User: The target is a pyridoxamine 5'-phosphate oxidase N-terminal domain-containing protein from Actinomycetota.

Target sequence: MTNEGVSVVSMNDNAARILAEPVTGTLSIAGTDGYAHSTPVWFVWRDGKVWVSTHAGRQKHVDALRSGKGSLSVIDPTNTSHYVELRGSLHVVEDPNMELRDEVVRKHGHVDGKAFDPANTVRIGIVLTPERVLGRH

Starting minibinder: MSAEEVKRGADELERKANQLEREVKENEPDLVPSVQLLKKNIKKLKKSGDPELLYALQVQRKYIIYAG

Model: Every structure and binding change here is a computational prediction, not a measurement.

User: Binder Glu28 forms a salt bridge with target Arg58, Gln60 contacts target Ala115 and Phe116, and Tyr66 rests on target Thr24, Pro40 and Trp42. How would binding shift with p.Glu28Asp, p.Gln60Ser and p.Tyr66Asn?

Model: It is predicted to weaken, and no reliable pose emerges. All three side chains get shorter and may fall short of their partners, but their effects cannot be separated.

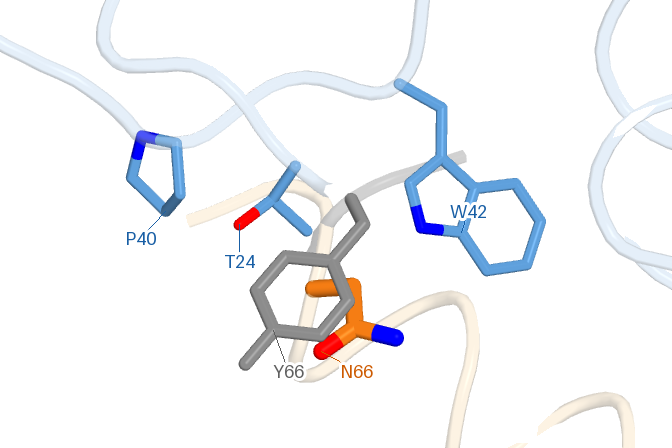
Mutation p.Tyr66Asn is overlaid on the earlier pose, with the old side chain gray, the new one orange, and target Thr24, Pro40 and Trp42 blue. Only one of the repeated predictions is pictured each time, with dashes for its possible hydrogen bonds; the text goes by what most predictions agree on, which may be fewer bonds.

User: Binder Ser34, in helix 2, touches target Pro118. Is p.Ser34Trp expected to enhance or reduce affinity?

Model: It is expected to enhance it greatly, so this mutant becomes the incumbent. Trp34 lies against target His55, while binder Asp30 gains target Gln59 and binder Tyr55 and Ala56 gain target Ala115. The broad indole probably fills space that serine leaves empty.

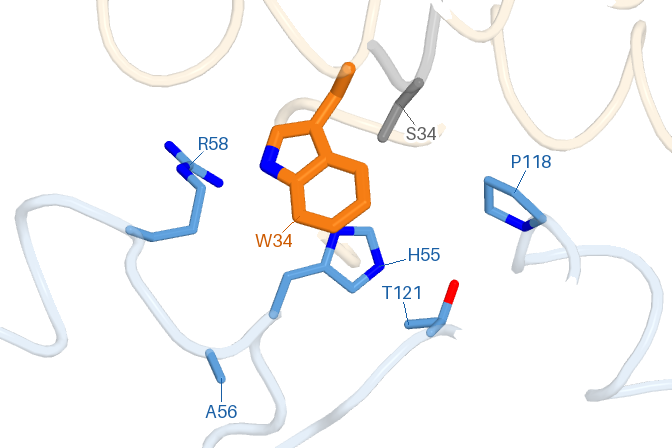
Mutation p.Ser34Trp is shown with target His55, Arg58, Pro118 and Thr121.

User: Binder Leu31 leans on target Arg58, Trp34 meets target His55, and the backbone of terminal Gly68 hydrogen-bonds to target Thr54, His55 and Arg58. Claim: a mutant with p.Leu31Tyr, p.Trp34Tyr and p.Gly68His binds better than the incumbent. Agree or disagree?

Model: Disagree; predicted binding is far worse, and the binder cannot be placed with confidence. Shrinking the ring at 34 while enlarging 31 and 68 may spoil the fit around target His55 and Arg58.

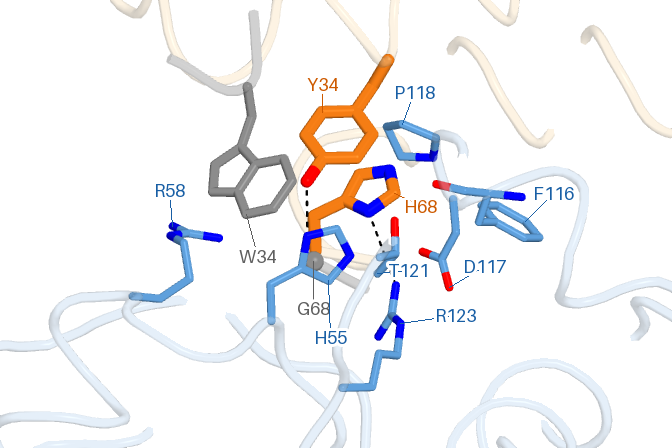
Mutations p.Gly68His and p.Trp34Tyr appear with target His55, Arg58, Pro118 and Arg123.

User: In binder helix 3, Tyr55 touches target Ala115, and Gln60 hydrogen-bonds to the backbone of target Ala115 and Asp117. Binder Gly68 holds target Thr54, His55 and Arg58. What would p.Tyr55Arg, p.Gln60Met and p.Gly68Ala do to binding?

Model: It is predicted to weaken sharply. Arg55 finds no lasting partner, Met60 touches target Ala115 and Phe116 without those hydrogen bonds, and Ala68 bonds only to target Thr54 and His55. Binder Ala56 and Val59 also lose target Ala115, suggesting a looser hold on that loop.

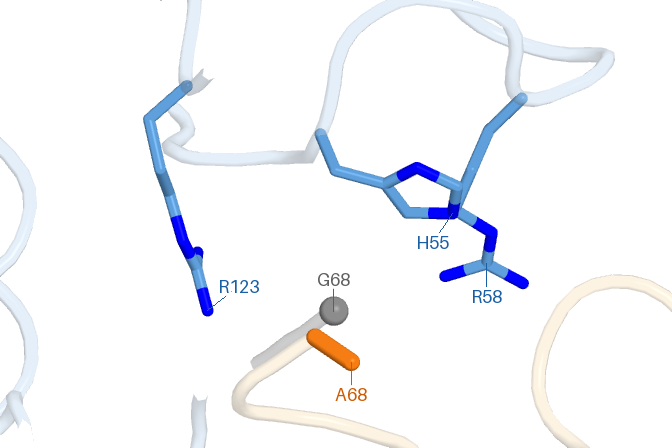
Mutation p.Gly68Ala is drawn with target His55, Arg58 and Arg123.

User: Binder Ala3, in helix 1, has no stable contact, Gln60 bonds to the target's Ala115 loop, and Tyr66 covers target Thr24, Pro40 and Trp42. Should p.Ala3Ser, p.Gln60Phe and p.Tyr66Phe raise or lower affinity?

Model: They are expected to lower it greatly. Ser3 stays out of contact and Phe66 keeps tyrosine's partners, whereas Phe60 touches only target Pro118. Losing the loop contacts at 60 is a plausible cause, though the missing hydroxyl at 66 could also matter.

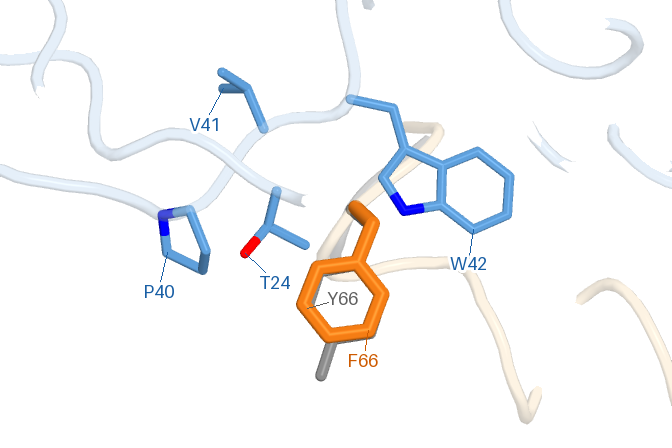
Mutation p.Tyr66Phe appears with target Thr24, Pro40, Val41 and Trp42.

User: In binder helix 2, Asp30 pairs with target Arg58 and bonds to target Gln59, while Asn41 grazes target Pro118. Binder Val59 contacts target Ala115 and Phe116. Claim: p.Asp30Tyr, p.Asn41Trp and p.Val59Leu together beat the incumbent. Agree?

Model: Disagree; modelled binding is much worse. Tyr30 meets target His37 and Gln59, Trp41 reaches target Ala119, and Leu59 keeps valine's partners. The added packing may not repay the lost salt bridge and hydrogen bond.

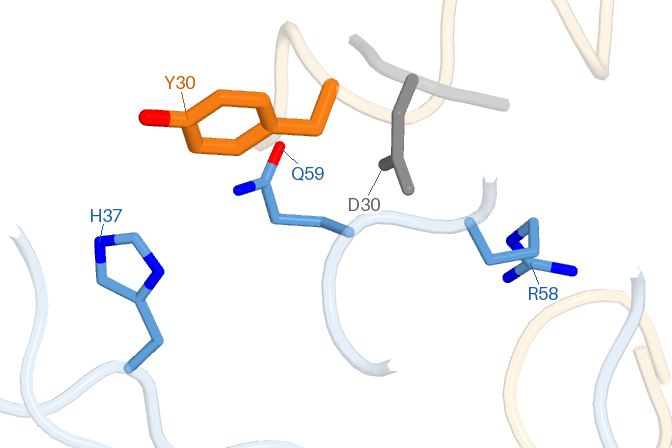
Mutation p.Asp30Tyr is shown with target His37, Arg58 and Gln59.

User: Binder Asn41 skims target Pro118, Val59 meets target Ala115 and Phe116, and Tyr63, in helix 3, nestles against target Trp42, His110 and Phe116. How would binding respond to p.Asn41Asp, p.Val59Phe and p.Tyr63Arg?

Model: It is predicted to fall steeply. Asp41 bonds to the backbone of target Ala119 and Phe59 retains both partners, but Arg63 keeps only target Phe116. A flexible, charged side chain probably suits this aromatic patch poorly, although it is not tested alone.

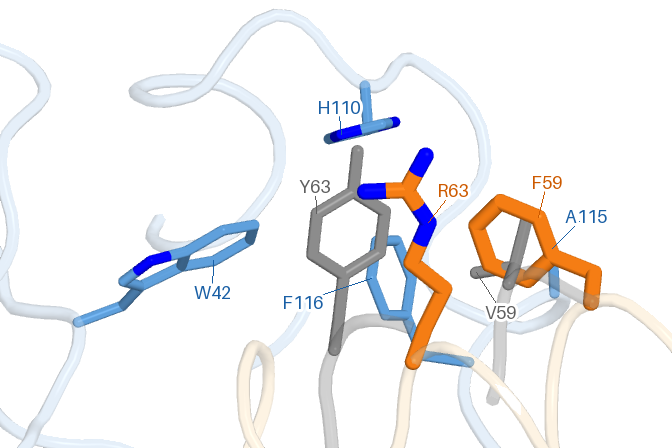
Mutations p.Tyr63Arg and p.Val59Phe appear with target Trp42, His110, Ala115 and Phe116.

User: Binder Leu31, in helix 2, lies against target Arg58. Is p.Leu31Glu expected to be affinity-enhancing or affinity-reducing?

Model: It is expected to be strongly reducing, with no dependable pose. An acid near arginine looks attractive, but binder Glu28 and Asp30 are already nearby. Another may crowd negative charges together while removing leucine's nonpolar packing.

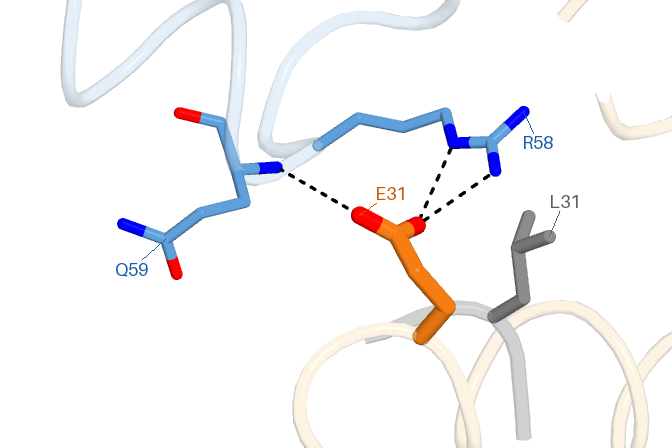
Mutation p.Leu31Glu is drawn with target Arg58 and Gln59.

User: Binder Gln60 bonds to target Ala115 and Asp117, Lys62 in helix 3 has no regular partner, and Gly68 bonds to target Thr54, His55 and Arg58. Claim: p.Gln60Met, p.Lys62Gln and p.Gly68Ala improve on the incumbent. Agree or disagree?

Model: Agree; predicted binding is better, and all three join Trp34 in the new incumbent. The pose shifts: Met60 rests on target Phe116, Gln62 reaches target Trp42, Ala68 bonds to target His55, and Trp34 gains a hydrogen bond to target Asp117. Met60 and Ala68 also occur in the much poorer mutant with p.Tyr55Arg, so keeping Tyr55, adding Gln62, or both probably makes the difference.

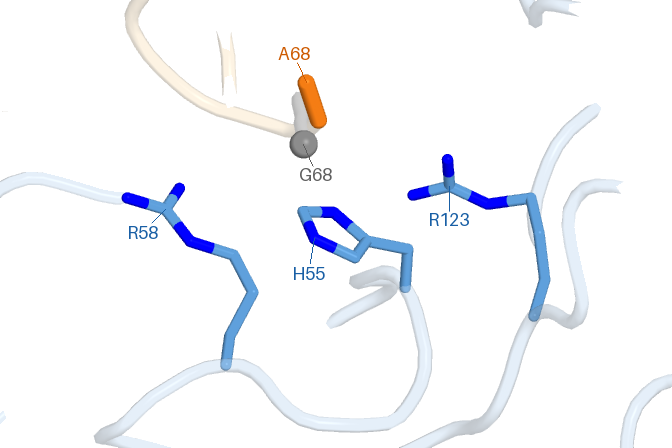
Mutation p.Gly68Ala is shown with target His55, Arg58 and Arg123.

User: Binder Glu28 pairs with target Arg58, and Tyr55 now contacts target Gly109 and Val111. Ala67, in the binder's tail, touches target Trp42 and bonds through its backbone to target Arg123. How would p.Glu28Asp, p.Tyr55Ile and p.Ala67Arg shift binding?

Model: It is predicted to weaken greatly. Asp28 keeps the salt bridge, but Ile55 only brushes target Val111. Arg67 bonds to target His55, which binder Ala68 releases, and sits near target Arg58 and Arg123. Charge repulsion and lost tyrosine contacts may both contribute.

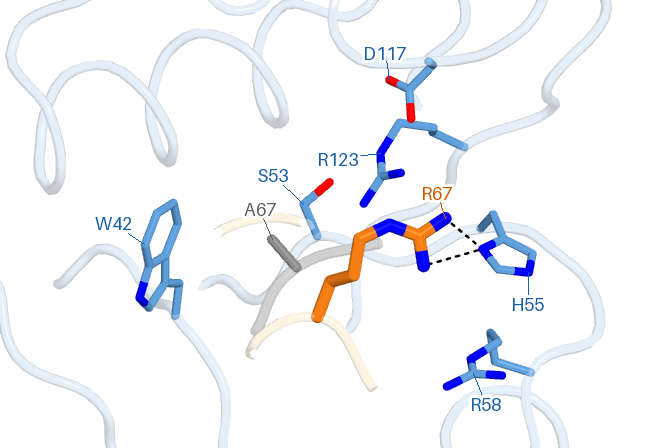
Mutation p.Ala67Arg appears with target Trp42, His55, Arg58 and Arg123.

User: Binder Leu37, in helix 2, sits against target Asp117 and Pro118. Should p.Leu37Glu enhance or reduce affinity?

Model: It is expected to reduce it. Glu37 hardly reaches target Pro118. Leucine probably suits the nonpolar proline ring better, and target Asp117 may repel another acid.

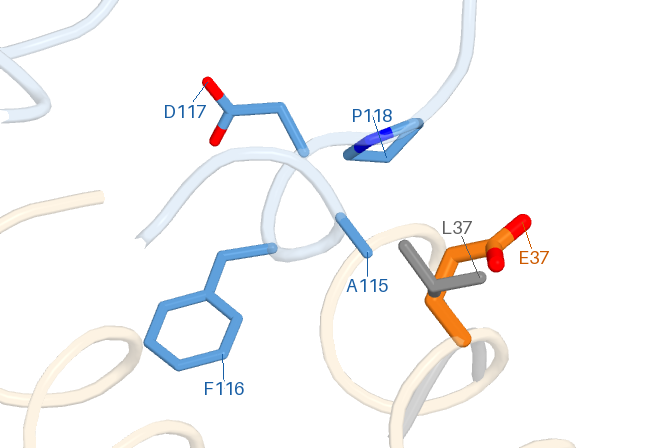
Mutation p.Leu37Glu is drawn with target Ala115, Phe116, Asp117 and Pro118.

User: Binder Glu28, in the loop before helix 2, makes its salt bridge to target Arg58. Claim: p.Glu28Asp alone gives a better binder than the incumbent. Agree?

Model: Disagree; predicted binding is about equal, so the incumbent stays. Asp28 makes the same salt bridge, suggesting that either length of acid serves here.

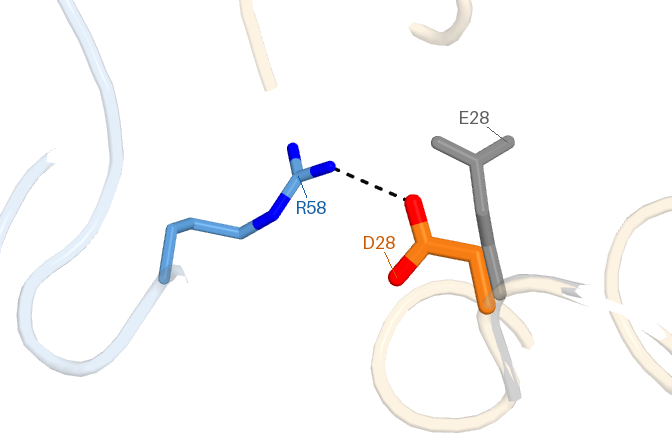
Mutation p.Glu28Asp is shown with target Arg58.

User: Binder Ala56, in helix 3, lightly brushes target Val111 and Phe116. How would binding change with p.Ala56Ile?

Model: A large drop is predicted. Ile56 merely grazes target Ala115. Some contacts form elsewhere, but binder Asp30, Pro33 and Trp34 lose links to target His55, Pro118 and Asp117, respectively. The branched side chain may nudge the binder out of position.

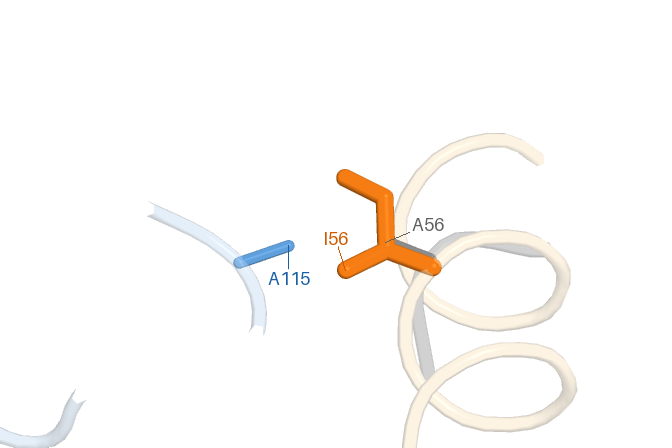
Mutation p.Ala56Ile appears with target Ala115, with the old binder overlaid on the new pose.

User: The backbone of binder Ala68 hydrogen-bonds to target His55. Is p.Ala68Tyr expected to raise or lower affinity?

Model: It is expected to lower it sharply. Tyr68 lies on target Arg58 and bonds to target Thr54 instead of His55. Binder Asp30 also loses its bond to target His55, and binder Tyr66 leaves target Val41. The large ring probably displaces the tail.

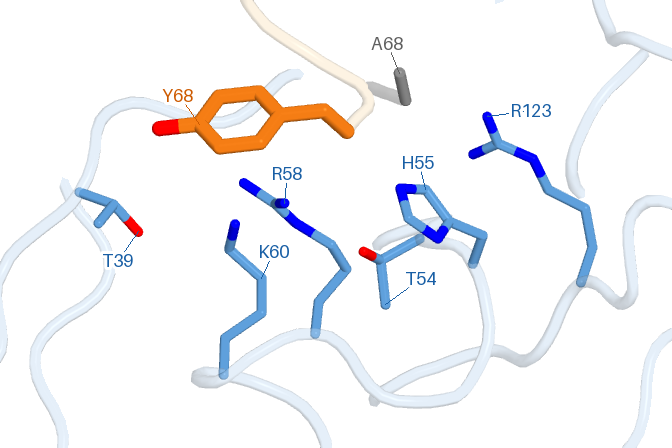
Mutation p.Ala68Tyr is drawn with target Thr54, His55, Arg58 and Arg123.

User: Binder Ala67 touches target Trp42 and bonds to target Arg123. Claim: the p.Ala67Leu mutant outbinds the incumbent. Agree or disagree?

Model: Disagree; computed binding is far worse. Leu67 keeps both partners and adds target Val104, Val105 and Phe116, yet binder Tyr55 loses target Gly109 and binder Asp30 loses its bond to target His55. Accommodating leucine seems to cost more elsewhere than it gains locally.

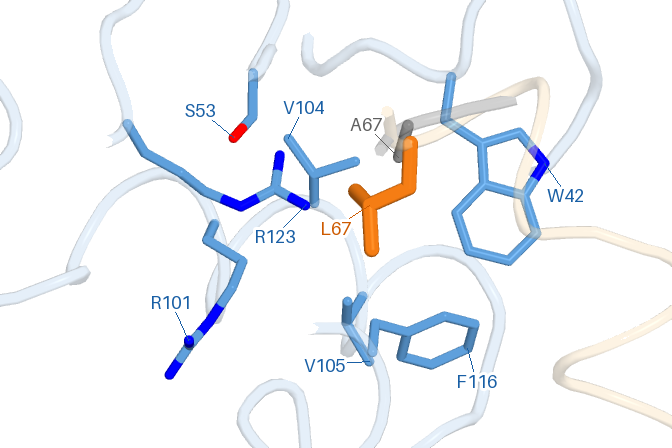
Mutation p.Ala67Leu appears with target Trp42, Val104, Val105, Phe116 and Arg123.

User: Binder Glu28 pairs with target Arg58, Trp34 contacts target His55, Asp117, Pro118 and Thr121, and Ile65, in helix 3, skims target Pro40. What would p.Glu28His, p.Trp34Phe and p.Ile65Glu do to binding?

Model: It is predicted to weaken severely, leaving the pose uncertain. Histidine cannot supply glutamate's negative charge, and phenylalanine lacks the indole NH that bonds to target Asp117. Either loss, or the new charge at 65, could be responsible.

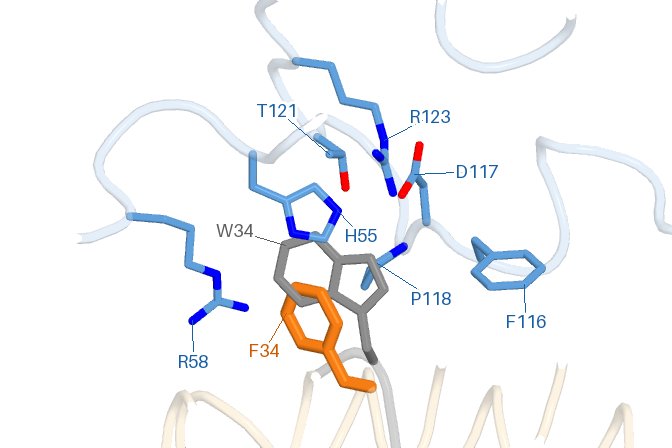
Mutation p.Trp34Phe is shown with target His55, Asp117, Pro118 and Thr121.

User: Binder Tyr66, at the end of helix 3, covers target Thr24, Pro40, Val41 and Trp42, and shares a backbone hydrogen bond with that tryptophan. Is p.Tyr66Asp expected to enhance or reduce affinity?

Model: It is expected to reduce it greatly, and no trustworthy pose results. A short, charged side chain probably cannot replace a ring on this largely nonpolar surface.

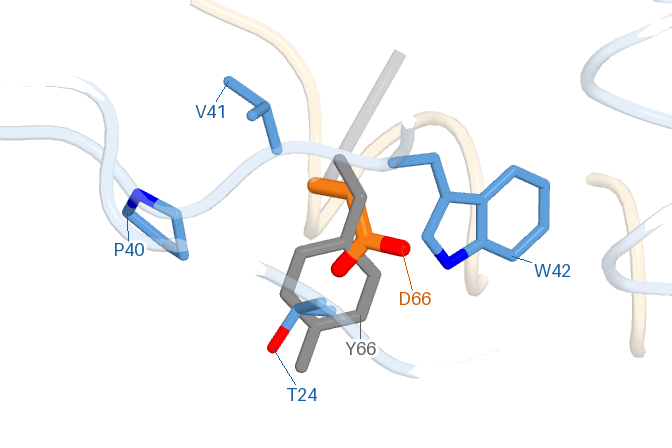
Mutation p.Tyr66Asp is overlaid on the earlier pose with target Thr24, Pro40, Val41 and Trp42.

User: Which design is best overall?

Model: The incumbent with p.Ser34Trp, p.Gln60Met, p.Lys62Gln and p.Gly68Ala. It is predicted to bind far better than the starting design, and its interface is modelled with confidence.

Final sequence: MSAEEVKRGADELERKANQLEREVKENEPDLVPWVQLLKKNIKKLKKSGDPELLYALQVMRQYIIYAA

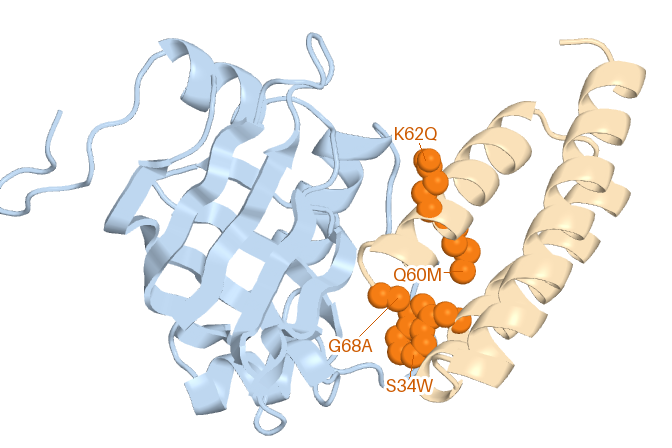
The final complex shows the target in pale blue, the binder in pale orange, and side chains that differ from the start as orange spheres.

User: What does this target want from a binder?

Model: The predictions favor tryptophan at binder position 34, the one gain traced to a single mutation, against target His55, Asp117 and Pro118. Around target Arg58, they favor either acid at 28, aspartate at 30 and leucine at 31, while binder Leu37 covers target Pro118.

Helix 3 supplies the other aromatic contacts: Tyr55 by target Gly109 and Val111, Tyr63 against target Trp42 and Phe116, and Tyr66 over target Pro40 and Trp42. Support for Tyr55 and Tyr63 comes only from combined mutations, and binder Met60, Gln62 and Ala68 are favored only as a set.

The predictions also favor small residues at binder positions 56, 67 and 68, with the tail's backbone bonding to target His55 and Arg123. They argue against acids at 31, 37 or 66, probably against positive charge near the target's arginines, and against bulk that gains local contacts at the expense of the wider interface.